Designing a minibinder against a bacteriophage regulatory protein

The target is a bacteriophage regulatory protein.

Target sequence: MSREDPQLRIRLPIELKEKIEVAAKGNGRSMNAEIVQRLEGSFVGEIPADKQISAKEAVAIIQKAKEEVSRIIFKRTFAEISKKIKLGHSSFSVELDDLDLEGLNEDDYLSVFQPTFNRLKELGYHVPMDTWDISGFIIHIPD

Starting binder sequence: SIEKLLKDPSFRALMRLLKAFFEAVEKAKNSGGKEKRYQKTLARLVLDRFIKALIRFVKKNSQ

The two are predicted to dock like this:
């Protein structure tokens, strides 16, 4: 276990601490595990070009990268909603071409969308499921 | 081969989008009012997505 890992003492604004607490509870893990996961996710894109990564190391990076991609999709989706509703649009696309999701296997690319699709449904948005692919999807705001 | 193509996720996405486009067109023809306007908008958005997906597919499978 990680009890032998070095300790780091940090100060957090109370609002940020509370956000992390809510997220940790929602993910069923300790505050420490939640913070570590988010920091590891932030470094996914910082692998040195000349590092010779073993296949075992690559598997671990892939798992963390999927979580980060899922968060990117989620954040972008709600940013696009905010943008488009200010323009009076009730139907529009969320574009994901830049994430190069084709590289994921078929089972994985549904899983990286799932948190976003679940939240959209909870909030009353309609996603025509026949219209999504690895490059994006359509959102309709029913009236 | 046809079997390899049918298993290709990019090709399946193209076929799904094309089907969705024609379904939206058919629904627009068979509706009025708000539903017709929605289905027309949906058809346009789906067509745009299909064209983008087609361009990506062609680029990846061209020499």
């Amino acid at each position: 276990m990680s009890r032998e890992d070095p300790q780091l003492r940090i100060r957090l604004p109370i609002e940020l601490k509370e956000k992390i607490e809510v997220a940790a509870k929602g993910n069923g893990r300790s505050m420490n595990a939640e913070i570590v996961q988010r920091l590891e996710g932030s470094f996914v894109g910082e692998i040195p070009a000349d590092k010779q990564i073993s296949a075992k190391e690559a598997v671990a990076i892939i798992q963390k990268a999927k979580e980060e991609v899922s968060r990117i999709i989620f954040k972008r989706t709600f940013a696009e909603i905010s943008k488009k509703i200010k323009l009076g649009h009730s139907s529009f696309s969320v574009e994901l071409d830049d994430l190069d999701l084709e590289g994921l296997n078929e089972d994985d690319y549904l899983s990286v969308f799932q948190p976003t699709f679940n939240r959209l449904k909870e909030l009353g948005y309609h996603v025509p499921m026949d219209t999504w692919d690895i490059s994006g999807f359509i959102i309709h705001i029913p009236d | 081969s046809i079997e390899k193509l049918l298993k290709d996720p990019s090709f399946r996405a193209l076929m799904r989008l094309l089907k969705a486009f024609f379904e939206a067109v058919e629904k627009a023809k068979n509706s009025g009012g708000k539903e017709k306007r929605y289905q027309k908008t949906l058809a346009r958005l789906v067509l745009d997505r299909f064209i983008k997906a087609l361009i990506r597919f062609v680029k990846k499978n061209s020499q």

No binder here has been made or tested; all structures and binding effects are computed predictions.

Round 1. The binder receives serine in place of Arg12 and methionine in place of Lys34. Arg12, in helix 2, has no lasting contact with the target, while Lys34, in helix 3, forms a salt bridge with target Asp143. The variant is predicted to associate about as readily as the starting design, which remains the parent sequence. Ser12 finds no partner and Met34 only grazes Asp143, suggesting that this salt bridge contributes little.

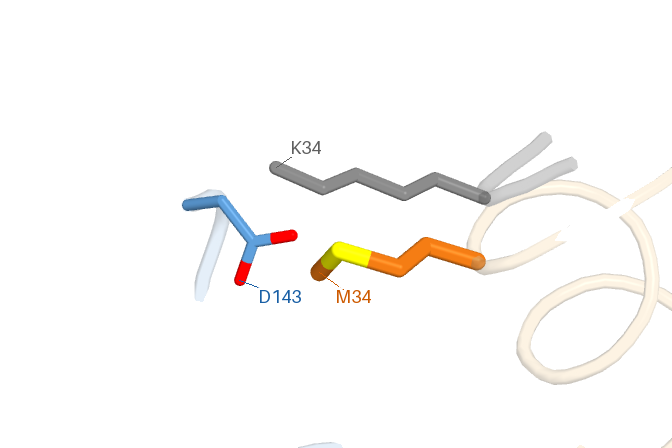
Methionine (orange) in place of binder Lys34 (gray), with target Asp143 (blue). Each close-up shows one of several predicted models, with close polar atoms joined by dashes; some don't hold up in repeat predictions, and the text doesn't count them.

Round 2. Helix 2 takes phenylalanine in place of Leu17, which rests against target Thr131. With this substitution the target is expected to be held more tightly, and the variant becomes the parent sequence. Phe17 reaches target Trp132 and Asp133 as well as Thr131, so the larger, flat ring probably covers this loop better. Binder Arg49 also gains a hydrogen bond to the Thr131 backbone and loses its salt bridge with target Glu95.

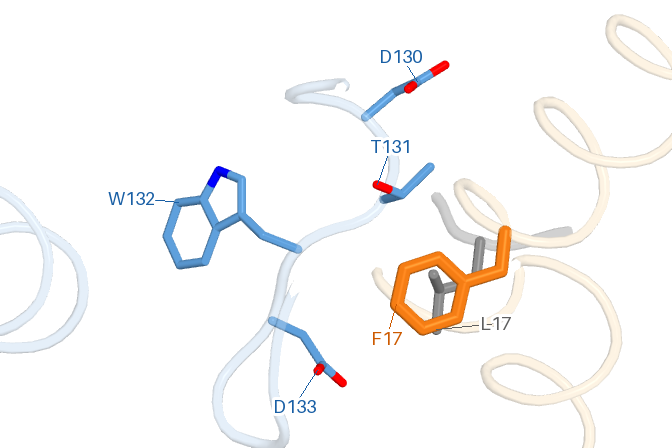
Phenylalanine in place of binder Leu17, with target Asp130, Thr131, Trp132 and Asp133.

Round 3. Helix 3 takes phenylalanine in place of Tyr38, histidine in place of Leu45, methionine in place of Arg49 and glutamine in place of Lys60. Tyr38 touches target His140, and Leu45 lies against target Ser91, Phe92 and Ile138. Arg49 pairs with target Asp133 and hydrogen-bonds to Thr131, Ser135 and Gly136, while Lys60 pairs with target Glu102. Together, the substitutions are predicted to make the binder far less potent at binding, and they are dropped. The variant cannot be placed reliably on the target. Lost charge pairs and a more polar position 45 are plausible causes, but cannot be separated.

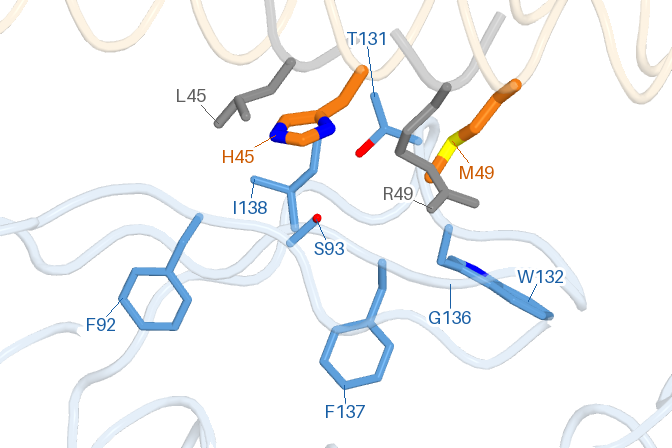
Methionine and histidine in place of binder Arg49 and Leu45, with target residues including Phe92, Thr131 and Ile138.

Round 4. Helix 2 takes glycine in place of Ser10, which only brushes target Glu102. In the model, this looks like neither a better nor a worse binder, so the parent sequence stands. Gly10 makes no steady contact, and the serine hydroxyl appears dispensable.

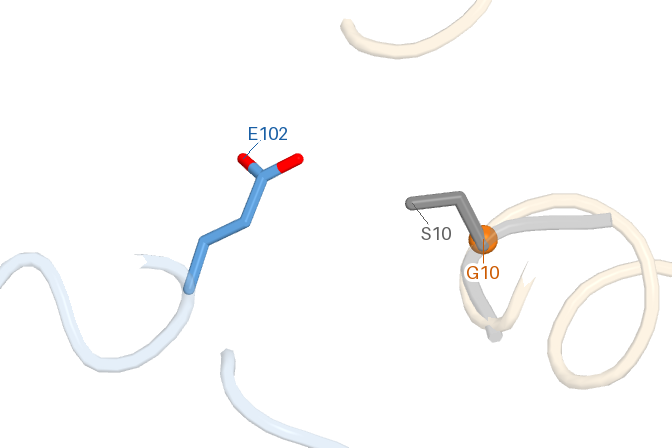
Glycine in place of binder Ser10, with target Glu102.

Round 5. The binder receives methionine in place of Arg16, serine in place of Tyr38, leucine in place of Arg56 and tyrosine in place of Lys60. Arg16, in helix 2, hydrogen-bonds to the backbone of target Trp132. In helix 3, Tyr38 touches target His140, Arg56 engages target Asp97, Asp133 and Ser135, and Lys60 pairs with target Glu102. The takeaway is that predicted binding deteriorates sharply, and the set is discarded. No dependable binding arrangement emerges, possibly because several positive charges have been removed opposite an acidic surface.

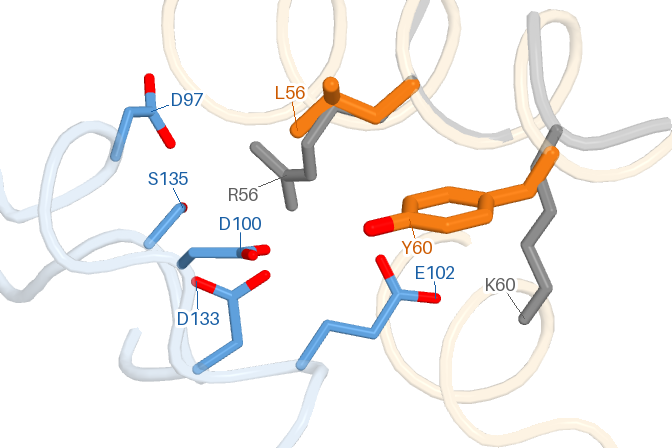
Leucine and tyrosine in place of binder Arg56 and Lys60, overlaid on the earlier design's pose, with target residues including Asp97, Glu102 and Asp133.

Round 6. The substitutions are serine in place of Pro9, glutamine in place of Arg16, phenylalanine in place of Leu45 and arginine in place of Lys52. On the target, the old residues respectively meet Glu106, the Trp132 backbone, the patch around Phe92 and, through a salt bridge, Glu95. This variant is computed to associate less readily than the parent sequence, which is retained. Its placement is uncertain. A ring at position 45 might crowd the patch, though any of the substitutions could be responsible.

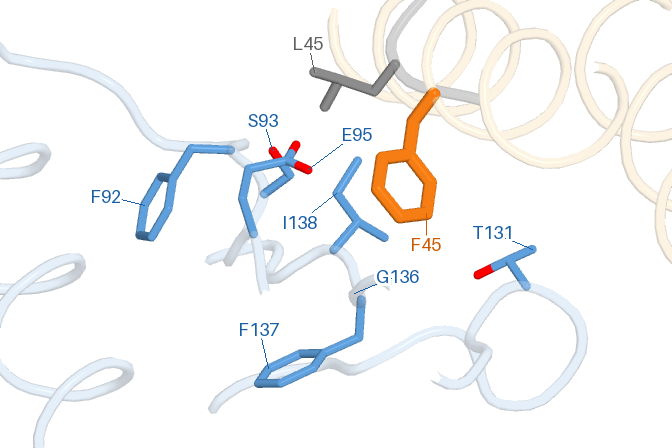
Phenylalanine in place of binder Leu45, with target residues including Phe92, Ser93 and Ile138.

Round 7. The binder takes leucine in place of Phe17, arginine in place of Ala20, glutamine in place of Leu45 and isoleucine in place of Val46. Phe17 and Val46 both lie against target Thr131, Ala20 skims that residue and Asp130, and Leu45 covers the target's Phe92 patch. Should these be adopted, the target is predicted to be held far more weakly, so the parent sequence stays. The new contacts cannot be assigned with confidence. Undoing round 2 may contribute, as may putting a polar amide where leucine meets nonpolar side chains.

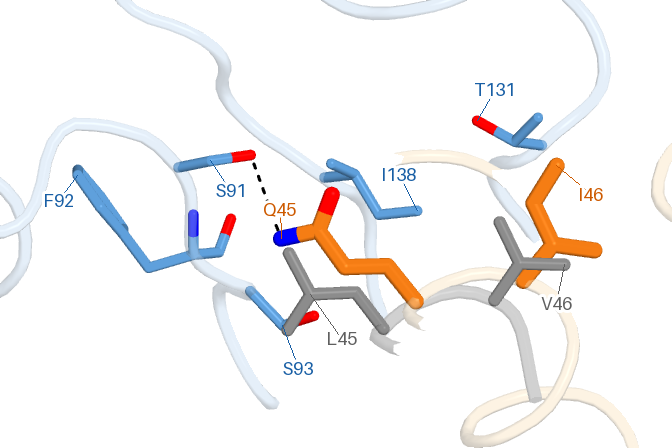
Glutamine and isoleucine in place of binder Leu45 and Val46, with target Ser91, Phe92, Ser93, Thr131 and Ile138.

Round 8. Helix 2 takes glutamine in place of Phe17, whose ring lies along target Thr131, Trp132 and Asp133. The prediction is that this renders the binder less potent at binding, and Phe17 is kept. Although the modelled complex is unreliable, the substitution stands alone: a flexible, polar side chain seems a poor replacement for the ring's broad packing surface.

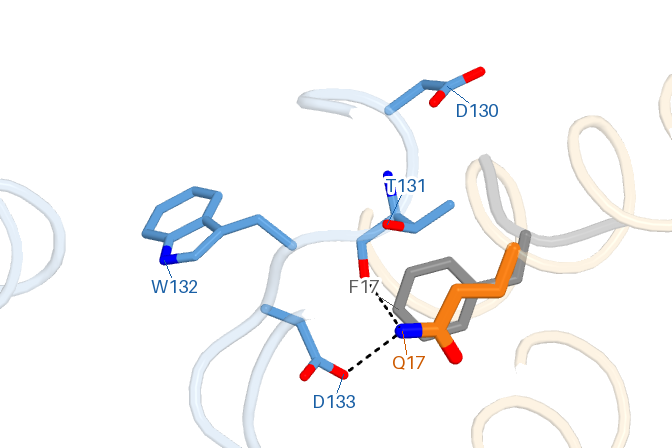
Glutamine in place of binder Phe17, with target Asp130, Thr131, Trp132 and Asp133.

Round 9. The binder receives leucine in place of Ala20 and isoleucine in place of Leu45. Ala20 lightly touches target Asp130 and Thr131, and Leu45 sits on target Ser91, Phe92 and Ile138. By prediction the variant looks like a much worse binder, and it is set aside. It settles into no convincing position. Both new residues are hydrophobic, so shape is a likely issue, whether extra bulk at 20 or branching next to the backbone at 45.

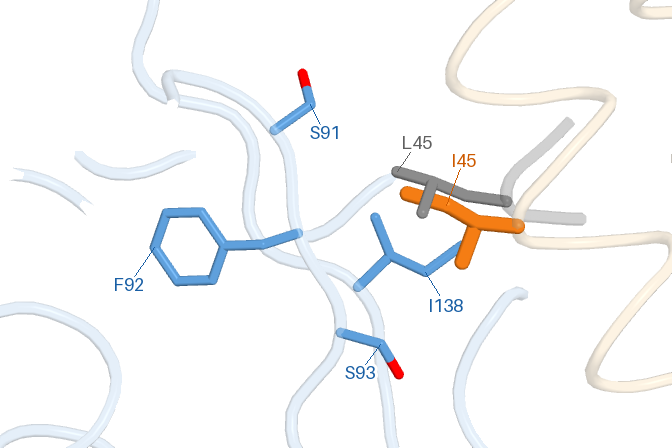
Isoleucine in place of binder Leu45, with target Ser91, Phe92, Ser93 and Ile138.

Round 10. Helix 2 takes alanine in place of Glu23, whose negative charge lies near that of target Asp130. The upshot is that predicted binding holds roughly steady, and the parent sequence is unchanged. Ala23 has no regular partner, while binder Arg16 now leans on Asp130 and hydrogen-bonds to its backbone. The repulsion may be mild to begin with, and the added contacts bring no evident benefit.

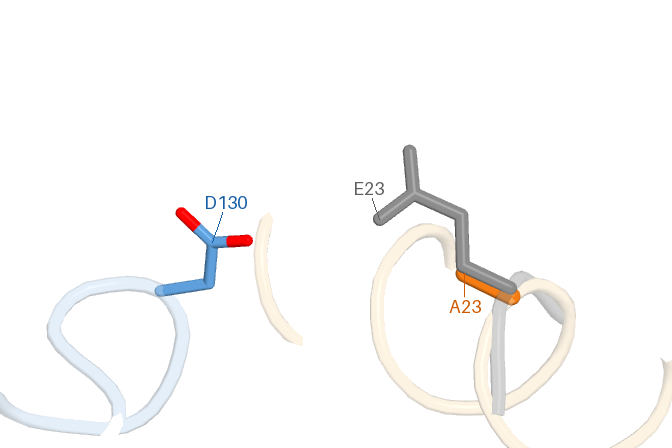
Alanine in place of binder Glu23, with target Asp130.

Round 11. Helix 2 takes serine in place of Ala13 and methionine in place of Arg16. Ala13 just reaches target Asp133, and Arg16 hydrogen-bonds to the backbone of target Trp132. The variant is predicted to associate far more readily, and it becomes the parent sequence. Ser13 sits against Asp133 and hydrogen-bonds to it, while Met16 rests on target Asp130. A small hydroxyl suits a nearby carboxylate, and flexible methionine can mould itself to a loop. Either or both could explain the gain.

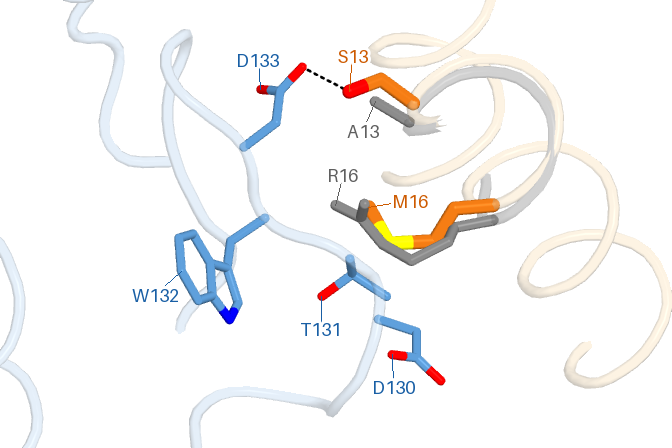
Methionine and serine in place of binder Arg16 and Ala13, with target Asp130, Thr131, Trp132 and Asp133.

Round 12. The substitutions are leucine in place of Met16, phenylalanine in place of Tyr38, glycine in place of Leu42 and phenylalanine in place of Leu45. Met16 touches target Asp130, Tyr38 touches target His140, and both leucines meet target Ile138. With these adopted, the target would be held much more weakly in the model, so none is kept. No trustworthy complex results. Glycine removes a packing side chain and tends to destabilize helices, which may be part of the reason.

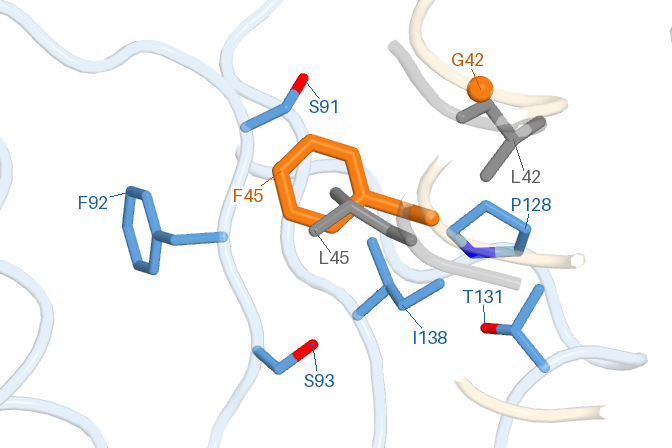
Phenylalanine and glycine in place of binder Leu45 and Leu42, with target residues including Phe92, Pro128 and Ile138.

Round 13. The binder takes threonine in place of Met16, which rests on target Asp130, and arginine in place of Lys52, which pairs with target Glu95. These are expected to leave it about equally potent at binding, and the parent sequence stands. Thr16 still touches Asp130, and Arg52 bridges both Glu95 and target Asp97. Elsewhere, binder Arg56 replaces Lys60 as the partner of target Glu102, and binder Arg12 loses target Glu106. Gains and losses may simply cancel.

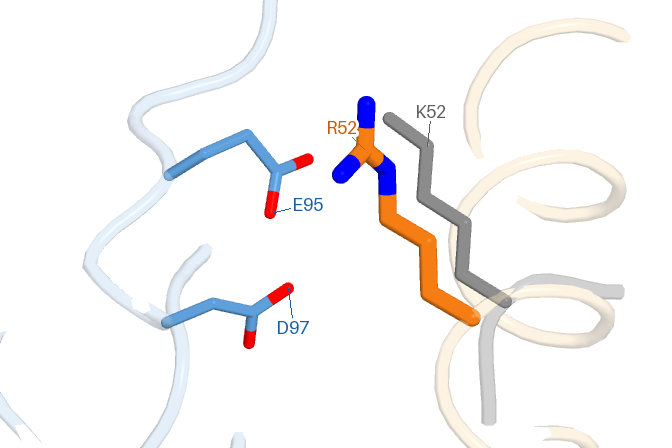
Arginine in place of binder Lys52, with target Glu95 and Asp97.

Round 14. Helix 3 takes valine in place of Leu42, which lies against target Ile138. The modelled variant looks like a worse binder than the parent sequence, so Leu42 stays. Val42 makes no lasting contact, and binder Lys34 no longer rests on target Asp143. Valine is one carbon shorter than leucine and probably cannot reach the hydrophobic partner.

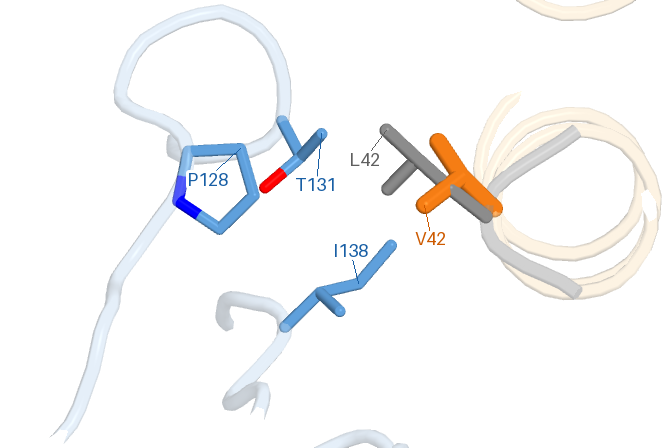
Valine in place of binder Leu42, with target Pro128, Thr131 and Ile138.

Round 15. Helix 2 takes glycine in place of Ser10 and glutamate in place of Lys29, while helix 3 takes alanine in place of Val46 and tyrosine in place of Phe50. Val46 lies against target Thr131, Ser10 grazes target Glu102, and the other two have no steady target partner. Here the takeaway is that predicted binding improves, and all four enter the parent sequence. Of the new residues, only Ala46 touches the target, faintly, at Ile138. Binder Met16 shifts from target Asp130 to Thr131 and Trp132, and binder Pro9 gains target Tyr109, although salt bridges to target Glu106 and Asp97 from Arg12 and Arg56 disappear. A smaller residue at 46 may let the loop settle differently, but the contacts do not identify the cause.

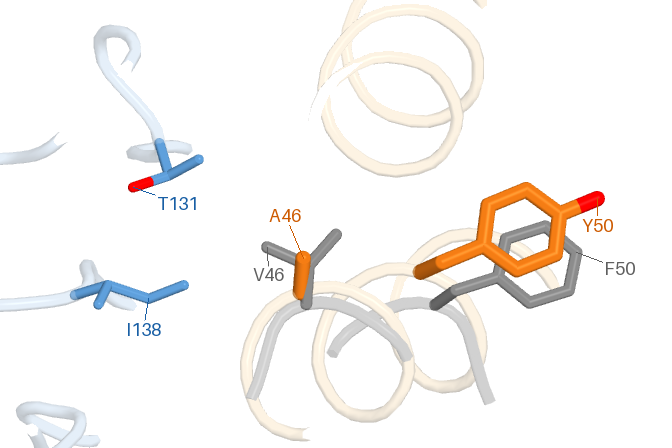
Alanine and tyrosine in place of binder Val46 and Phe50, with target Thr131 and Ile138.

Round 16. Helix 2 takes phenylalanine in place of Met16, which now lies on target Thr131 and Trp132. The variant is computed to associate far less readily, and Met16 is retained. Phe16 meets target Asp130 instead. Methionine and threonine make that contact in earlier rounds without apparent harm, so it does not explain the loss by itself. The rigid, bulky ring may fit the loop poorly.

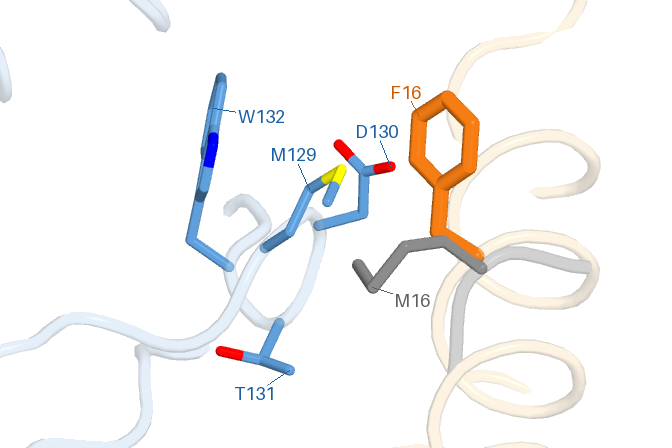
Phenylalanine in place of binder Met16, with target Met129, Asp130, Thr131 and Trp132.

Round 17. Helix 3 takes lysine in place of Ala46, which skims target Ile138, and glycine in place of Lys52, which bridges target Glu95 and Asp97. Should the pair be adopted, the target is expected to be held far more weakly, so the parent sequence stands. Lys46 pairs with target Asp130 and touches Thr131, while Gly52 has no steady contact. Binder Met16 slips back to Asp130, and Pro9 loses target Tyr109. The new salt bridge apparently cannot offset some combination of crowding, lost charge pairing and a more flexible helix.

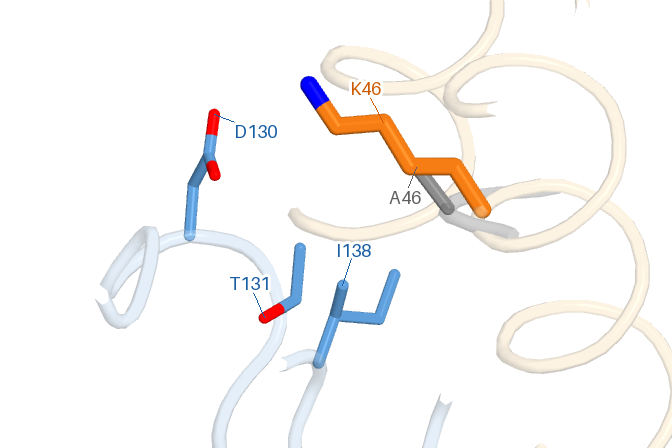
Lysine in place of binder Ala46, with target Asp130, Thr131 and Ile138.

The best design overall comes from round 15 and is predicted to bind far better than the start, with a confidently modelled interface. It carries Phe17 from round 2, Ser13 and Met16 from round 11, and Gly10, Glu29, Ala46 and Tyr50 from round 15.

Final binder sequence: SIEKLLKDPGFRSLMMFLKAFFEAVEKAENSGGKEKRYQKTLARLALDRYIKALIRFVKKNSQ

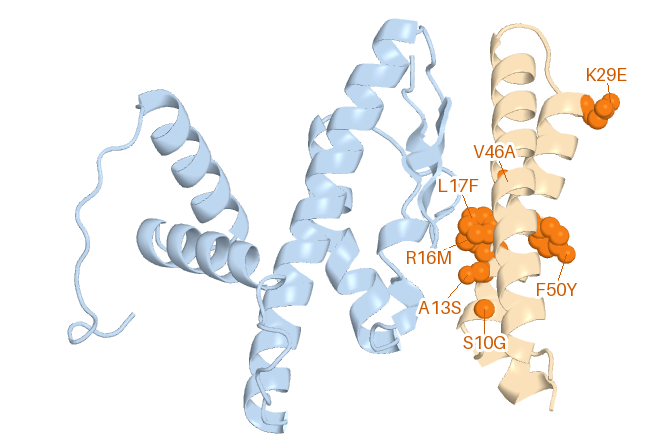
The whole final complex, with the target pale blue, the binder pale orange and side chains that differ from the start as orange spheres.

Against the target loop from Asp130 to Asp133, the predictions favor an aromatic ring at binder position 17, together with a small hydrogen-bonding residue at 13 and flexible methionine at 16. Threonine at 16 is tolerated alongside Arg52, whereas phenylalanine at 16 and glutamine at 17 are disfavored.

In helix 3, they favor leucines at 42 and 45 to cover target Pro128, Phe92 and Ile138, with Tyr38 against target His140 and a small residue at 46. Of these, only position 42 is tested alone, and valine there appears too short. Every variant that alters Leu45 fares worse, but always with other substitutions present.

Finally, the predictions favor keeping positive side chains at binder positions 49, 52, 56 and 60, facing target Glu95, Asp97, Glu102 and Asp133, although this evidence also comes from combined substitutions. They argue against stripping those charges, putting glycine in the binding face of helix 3, or adding bulk at position 20.